The target is a 4Fe-4S dicluster domain-containing protein from Bacillota, and this is its sequence, perhaps only one domain of the whole: MDIKQEKPLTEKTEKPHPLSAMPKSKHIVVDTEACGGCLTCEFACSARHFEGVCNADYSAIQIGADMLDYHFDAAVCRQCRSASCVAVCKKGALKFDEHTGARYVDKELCIGCGLCVKACPFSDEKNPLIRRVRIGKKQVIVKCDLCHGFEDGPLCIKICPKQAVSLK
The binder is a nanobody of 120 residues, numbered here straight along the chain, and it began as: EVQLVESGGGLVQAGGSLRLSCAASGFTSNNYLMYWYRQAPGKEREWVAAISIKGIAQYADSVKGRFTISRDNSKNTVYLQMNSLKPEDTAVYYCNVERYTRGNDRYDYWGQGTQVTVSS

Computed backbone of the complex, before any changes:
Amino acid sequence: MDIKQEKPLTEKTEKPHPLSAMPKSKHIVVDTEACGGCLTCEFACSARHFEGVCNADYSAIQIGADMLDYHFDAAVCRQCRSASCVAVCKKGALKFDEHTGARYVDKELCIGCGLCVKACPFSDEKNPLIRRVRIGKKQVIVKCDLCHGFEDGPLCIKICPKQAVSLK
Amino acid sequence: EVQLVESGGGLVQAGGSLRLSCAASGFTSNNYLMYWYRQAPGKEREWVAAISIKGIAQYADSVKGRFTISRDNSKNTVYLQMNSLKPEDTAVYYCNVERYTRGNDRYDYWGQGTQVTVSS
Repeated sequence: MDIKQEKPLTEKTEKPHPLSAMPKSKHIVVDTEACGGCLTCEFACSARHFEGVCNADYSAIQIGADMLDYHFDAAVCRQCRSASCVAVCKKGALKFDEHTGARYVDKELCIGCGLCVKACPFSDEKNPLIRRVRIGKKQVIVKCDLCHGFEDGPLCIKICPKQAVSLK
Repeated sequence: EVQLVESGGGLVQAGGSLRLSCAASGFTSNNYLMYWYRQAPGKEREWVAAISIKGIAQYADSVKGRFTISRDNSKNTVYLQMNSLKPEDTAVYYCNVERYTRGNDRYDYWGQGTQVTVSS
């Protein structure tokens, strides 16, 4: 009985399957009764992810106003269970952060083709959860990744002066 | 107020077909996603298929090519056509509606489930 000979010692990491086991993850939520529409979250998101540039078009979180009922909408990726964006990506650029549950874009692999934008079941012009944005000469995919790569977590939560943004 | 009622389950031979329906009521907006999930005895509930309000469908790898999800927005009903059924498809199938508020807060609604049994 040689089972002890094949027992690996330790630190094996198993690659999580990117789509077929996509778990329900926490995601960004905005208390629209508390939100004042100041857009600080948008500019913070833009500045963090695009080298200090403050441009609302570069923000993964998009706050919209409905002036007829005086409420705000929050369009931001839901880190959803189905993750069709991951499934359609031909370059393997959409990955899963095991720590936060975020589906994030690896900028080194992404070519900006926009298949993920078309595939998202939640995203459209009214609810732009994921977008292809021209930045300089490149087409860039803008999508909330729960601030993947930043140890302090989602900046939009920390910077909101009304404390209207949370992770649930 | 929101209610989901599944129907169409039953006993079927391997290779056969069933069509499940989920009738939804009590919704006041269309900002939602409809899912089918299933749960076999002793296993975790697992995602099967999803369809958006604009009719874009997605499938788990285990059912892709065999199952078709569709949606009739005028009747507030989602369907799951299950073809080429296998014994491993045996499970209770649940309809799930995921709604989002204007602030992206999530509310889930679940049906009671319908039993599908595939005999070999």

Proteins of this family typically hold iron-sulfur clusters through cysteines and pass electrons. The site discussed here gathers several separate stretches of the target: S20 to V30, then H71 to A87, then K118 to E125, with K168 near the far end. Basic side chains stand out, K24, R78, R81 and K168 among them, but there are acids at D69 and D73 and a greasy patch at P121 and F122.

In the starting model, the binder's third loop did much of the work. Its E98 and D108 formed salt bridges with R81, R102 paired with target acids, and D105 paired with K168. The first two loops leaned towards S82, P121 and F122.

A word of caution: both the structures and the verdicts on binding are computed, the verdicts being scores read from predicted interfaces, and nothing was measured. Each trial changed one residue and was compared with the parent sequence, meaning the best design so far.

## Trial 1: Y35L

We began in the first loop, at Y35, whose ring rested against R81 and S82 of the target. The replacement was leucine, which keeps some bulk but loses the ring and the hydroxyl.

By the score, the two were about level, so the parent sequence stayed. L35 still touched R81 but no longer S82. Nearby, the binder's E98 gained contacts with R81 while D108 lost its salt bridge with K24. These changes may roughly have cancelled.

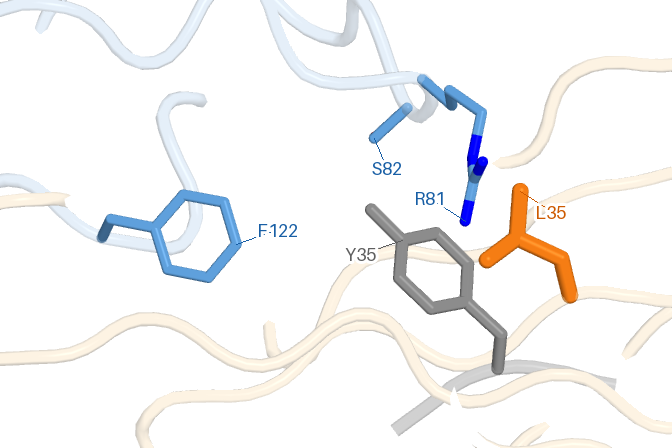
Y35L beside target residues R81, S82 and F122, with the old side chain in gray, the new one in orange and the target in blue. Here and below, any dashes link polar atoms that lie close in one sampled model; the text counts only contacts that most of the models share.

## Trial 2: A50S

A50, on the edge of the second loop, had no steady contact with the target. Serine added one small polar group.

No real change in affinity is expected from it, and the parent sequence was kept. S50 made only a faint contact with S82, which probably explains why so little happened.

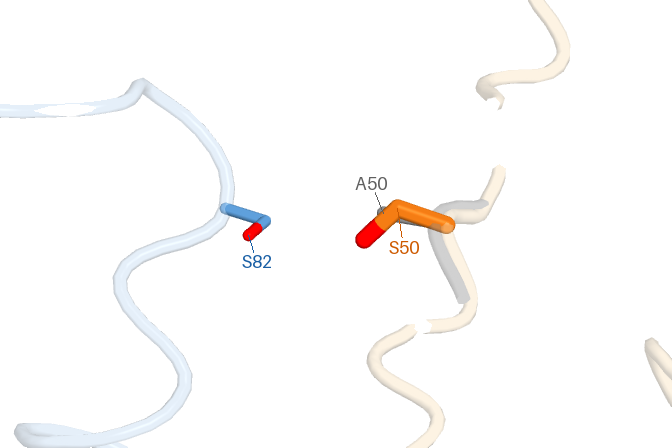
A50S near target residue S82, with the old binder laid onto the new pose.

## Trial 3: L33R

L33 sat in the first loop against P121 and F122, an oily contact on both sides. The replacement, arginine, is longer and positively charged.

This one is expected to reduce affinity, and the parent sequence stood. R33 kept its contact with P121 and F122 and even gained a hydrogen bond to S82. The likely cost is a charge placed against a largely nonpolar patch, which one new hydrogen bond may not repay.

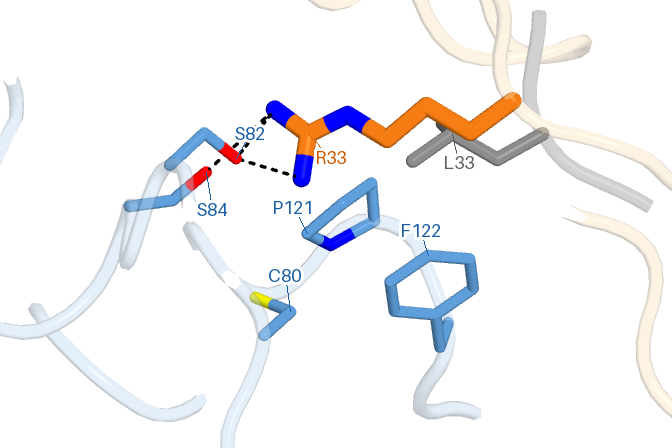
L33R among target residues C80, S82, S84, P121 and F122.

## Trial 4: S52R

S52, in the second loop, lay against P121. Arginine brought length and a positive charge to a place with an acid, D124, not far off.

The variant was inferior by the score, and was not carried forward. R52 did find D124 and formed a salt bridge, and it also touched F122. But the whole pose shifted, and Y35, Y37 and Q58 lost contacts with R81 and S82. A plausible reading is that the bulkier side chain gained its partner at the expense of its neighbors.

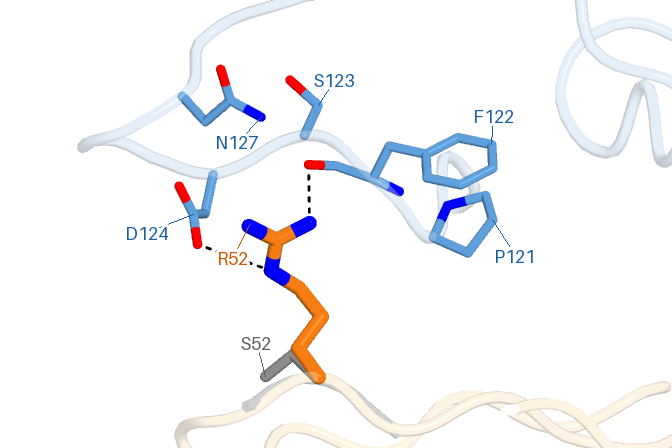
S52R with target residues P121, F122, S123 and D124, the old binder laid onto the new pose.

## Trial 5: K54R

K54, also in the second loop, used its side chain to hydrogen-bond to the backbone of S123. Arginine keeps the positive charge and changes the shape of the group that carries it.

Predicted affinity hardly moved, so the parent sequence remained. R54 bonded instead to the backbone of K118 and C120. One set of polar contacts seems to have been traded for another, as might be expected when charge is conserved.

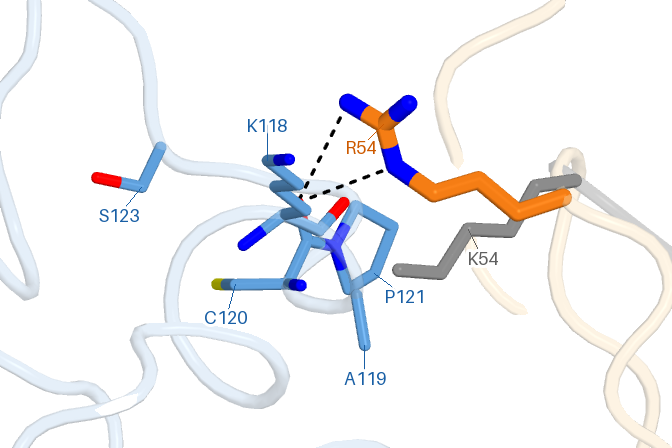
K54R near target residues K118, C120 and S123, the old binder laid onto the new pose.

## Trial 6: Y35E

Back to Y35, still touching R81 and S82. This time the replacement was glutamate, an acid facing a basic arginine, which looks attractive on paper.

The score put it level with the parent sequence, which was retained. E35 made only slight contact with R81, and no salt bridge appeared. Y37 and N96 lost their hydrogen bonds to R81, while W47 gained contact with it. Opposite charge alone apparently did not secure a better interface here.

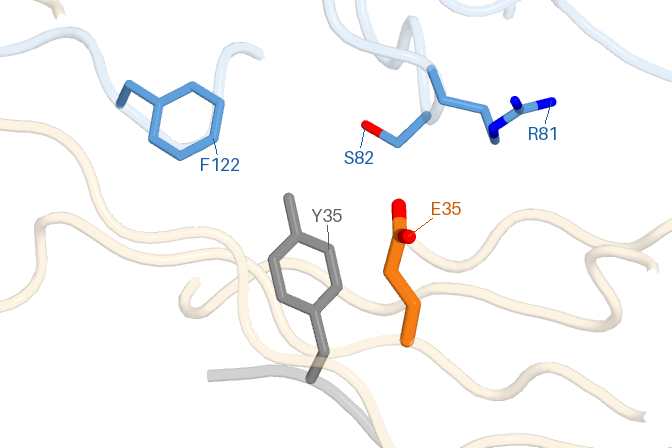
Y35E beside target residues R81, S82 and F122.

## Trial 7: Y100N

In the third loop, Y100 spread its ring against R78 and F122. Asparagine is smaller, polar and not aromatic.

The replacement is expected to reduce affinity, and the parent sequence was unchanged. N100 still reached both residues, but the pose shifted, and R102 lost its salt bridges with D66 and D73 as well as its backbone pairing with A74. Losing the large aromatic surface probably weakened the hold at this point.

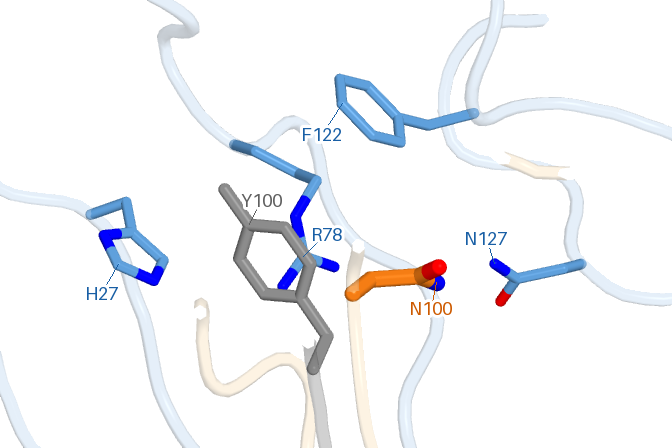
Y100N with target residues H27, R78 and F122.

## Trial 8: D108E

D108, late in the third loop, made salt bridges with two basic target residues, K24 and R81. Glutamate carries the same charge on a side chain one carbon longer.

By the score it was superior, and D108E became part of the parent sequence. E108 kept both salt bridges, so the contacts at this position do not by themselves explain the gain. The extra length may let the acid meet its two partners more comfortably.

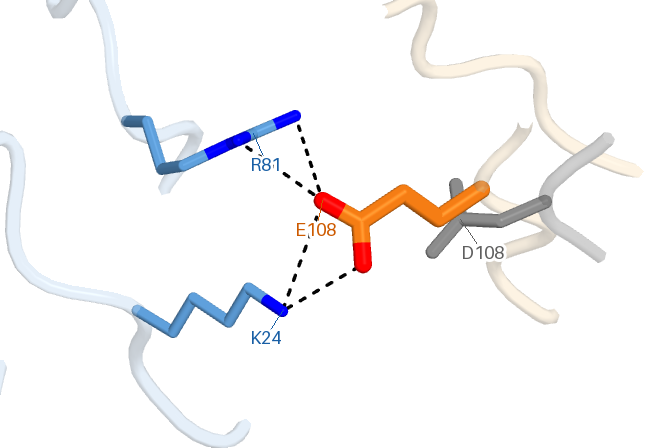
D108E between target residues K24 and R81.

## Trial 9: L33H

With E108 now in place, L33 was touching C80, P121 and F122. Histidine swapped its aliphatic side chain for a polar aromatic ring.

The result was inferior by the score, leaving the parent sequence as it was. The pose moved, H33 held on to F122 alone, and Y35 lost its contacts with R81 and S82. The smaller contact area at both positions is a reasonable suspect.

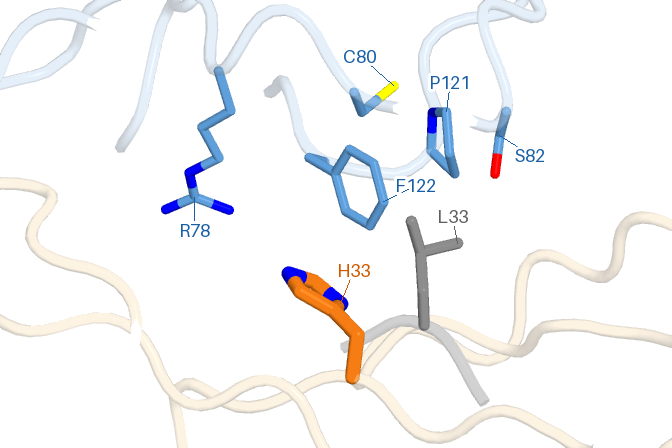
L33H among target residues C80, S82, P121 and F122.

## Trial 10: N31I

N31, in the first loop, only grazed P121 and F122. Isoleucine replaced a polar side chain with a greasy, branched one.

This replacement is expected to enhance affinity, and it joined D108E in the parent sequence. Curiously, I31 itself had no steady contact with the target. Its neighbor Y32 now lay against P121 and F122, and K54 picked up a hydrogen bond to S123. The benefit may therefore be indirect, though the contacts cannot prove it.

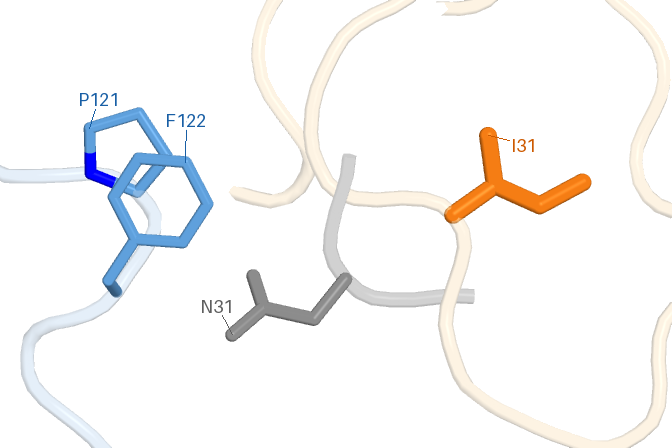
N31I near target residues P121 and F122.

## Trial 11: L33H

The same replacement came round again, now with I31 beside it. In this parent sequence, L33 touched C80, S82, P121 and F122.

This time histidine was superior by the score, and it was carried forward. H33 kept all four contacts, and K54 gained contacts with C120 and P121. The earlier attempt had lost most of its contacts, so the background probably matters: a polar aromatic ring seems to suit this mixed patch when the loop holds it in place.

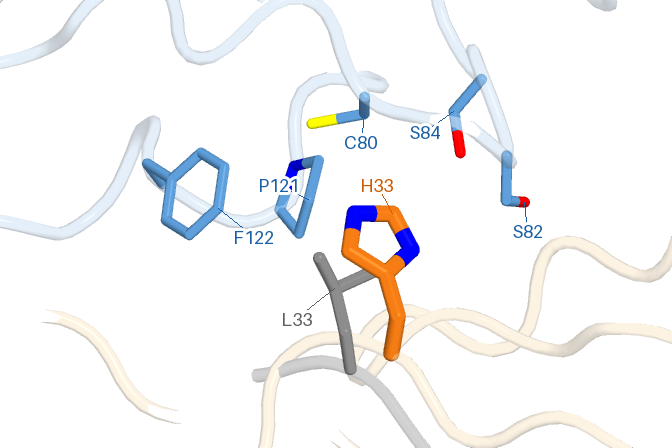
L33H among target residues C80, S82, P121 and F122, in the background that carries I31.

## Trial 12: G103L

G103, in the third loop, had no side chain to offer, but its backbone paired with the backbone of V30. Leucine added a sizeable greasy group.

The model expects reduced affinity, and the parent sequence held. The pairing with V30 disappeared, and L103 touched T32 instead. The added bulk probably disturbed a close backbone approach.

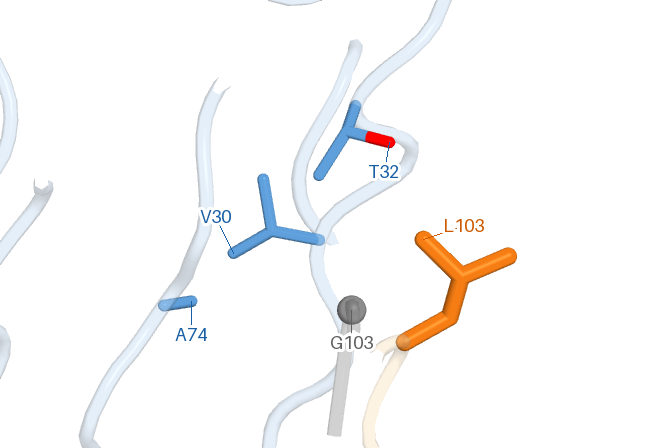
G103L near target residues V30, T32 and A74.

## Trial 13: Y35R

Y35 now touched R81 and S82, and its side chain bonded to the backbone of S82. Arginine would place a positive charge next to the target's own arginine.

It came out inferior by the score, so Y35 stayed. R35 still lay against R81 and bonded to S82. Like charges facing each other are the simplest explanation. Y32 also lost its contacts with E125.

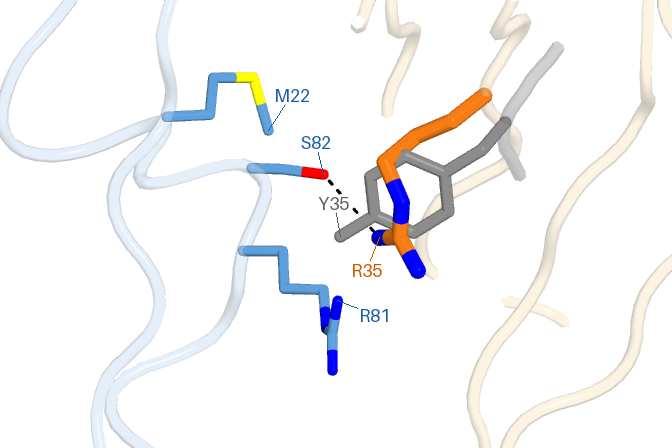
Y35R beside target residues M22, R81 and S82.

## Trial 14: I53T

I53, in the second loop, rested against P121. Threonine is also branched, but smaller and more polar.

The two designs scored about the same, and I53 was kept. T53 barely reached P121, while S52 moved into contact with it, perhaps making up the difference. Y32 lost E125 here too, so that loss alone need not drag a design down.

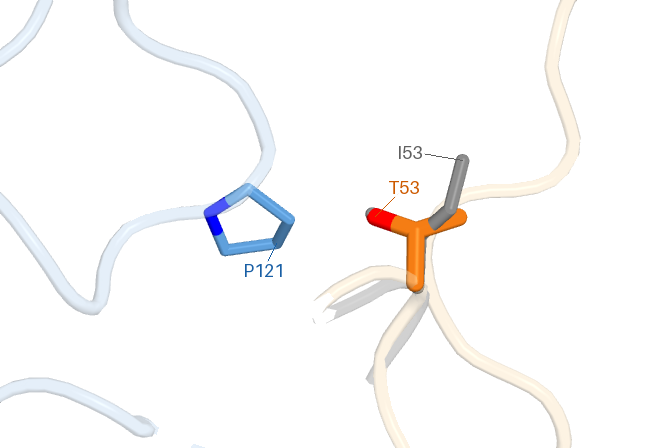
I53T near target residue P121.

## Trial 15: Y35D

One more replacement at Y35, with the tyrosine still against R81 and S82. Aspartate is acidic, like the glutamate tried earlier, but shorter.

Lower affinity is expected, and the parent sequence stayed. D35 bonded to S82 but lost touch with R81. Its small size may be to blame, although glutamate, tested in an earlier background, also had little contact and did no harm. The contacts leave that difference open.

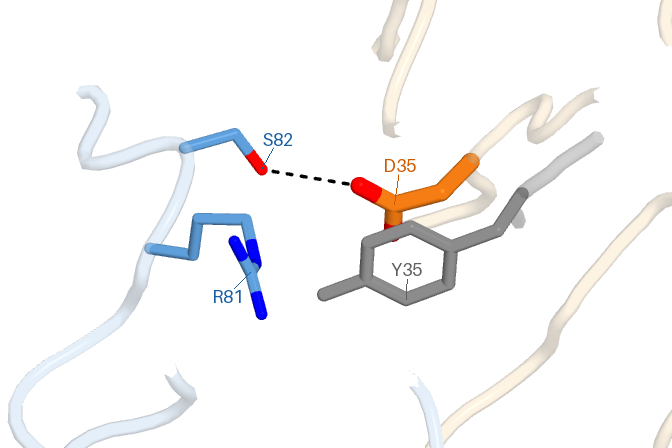
Y35D beside target residues R81 and S82.

## Trial 16: E108D

Here E108, bridging K24 and R81, was returned to the original aspartate, with I31 and H33 in place.

The drop was large: far inferior by the score, so E108 remained. D108 kept R81 but lost K24. The shorter acid seems less able to serve both basic partners.

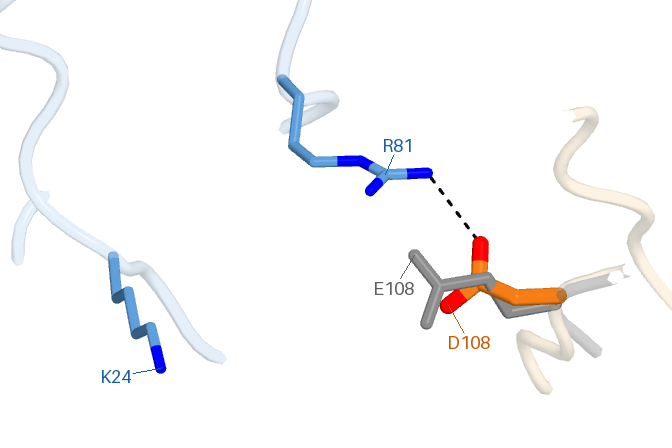
E108D with target residues K24 and R81.

## Where the design ended

The best design carries N31I, L33H and D108E, and is predicted to bind far better than the start: EVQLVESGGGLVQAGGSLRLSCAASGFTSNIYHMYWYRQAPGKEREWVAAISIKGIAQYADSVKGRFTISRDNSKNTVYLQMNSLKPEDTAVYYCNVERYTRGNDRYEYWGQGTQVTVSS

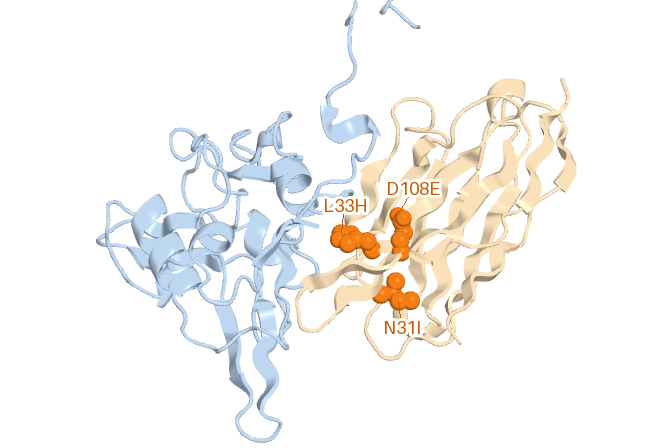
The whole final complex, with the target in pale blue, the binder in pale orange and the changed side chains as orange spheres.

## What this target wants

The predictions favor acids facing the target's basic residues. Position 108 is the clearest case: glutamate beat aspartate in both backgrounds. E98, against R81, and D105, against K168, follow the same logic but were never varied. Nor was R102, which offers the opposite charge to D69 and D73.

Position 100 favors a broad aromatic ring against R78 and F122, and asparagine was a poor substitute. Position 103 favors glycine, which lets the backbone pair with V30, so bulk is best avoided there.

In the first loop, isoleucine at 31 helped, for reasons the contacts only hint at. Histidine at 33 helped only once that isoleucine was present, and arginine at 33 hurt in the starting background. At 35, tyrosine is the safe choice: leucine and glutamate were neutral early on, while arginine and aspartate hurt later.

The second loop was more forgiving. Serine at 50, arginine at 54 and threonine at 53 changed little, but arginine at 52 hurt despite its new salt bridge. A new contact is worth having only if the rest of the interface stays in place.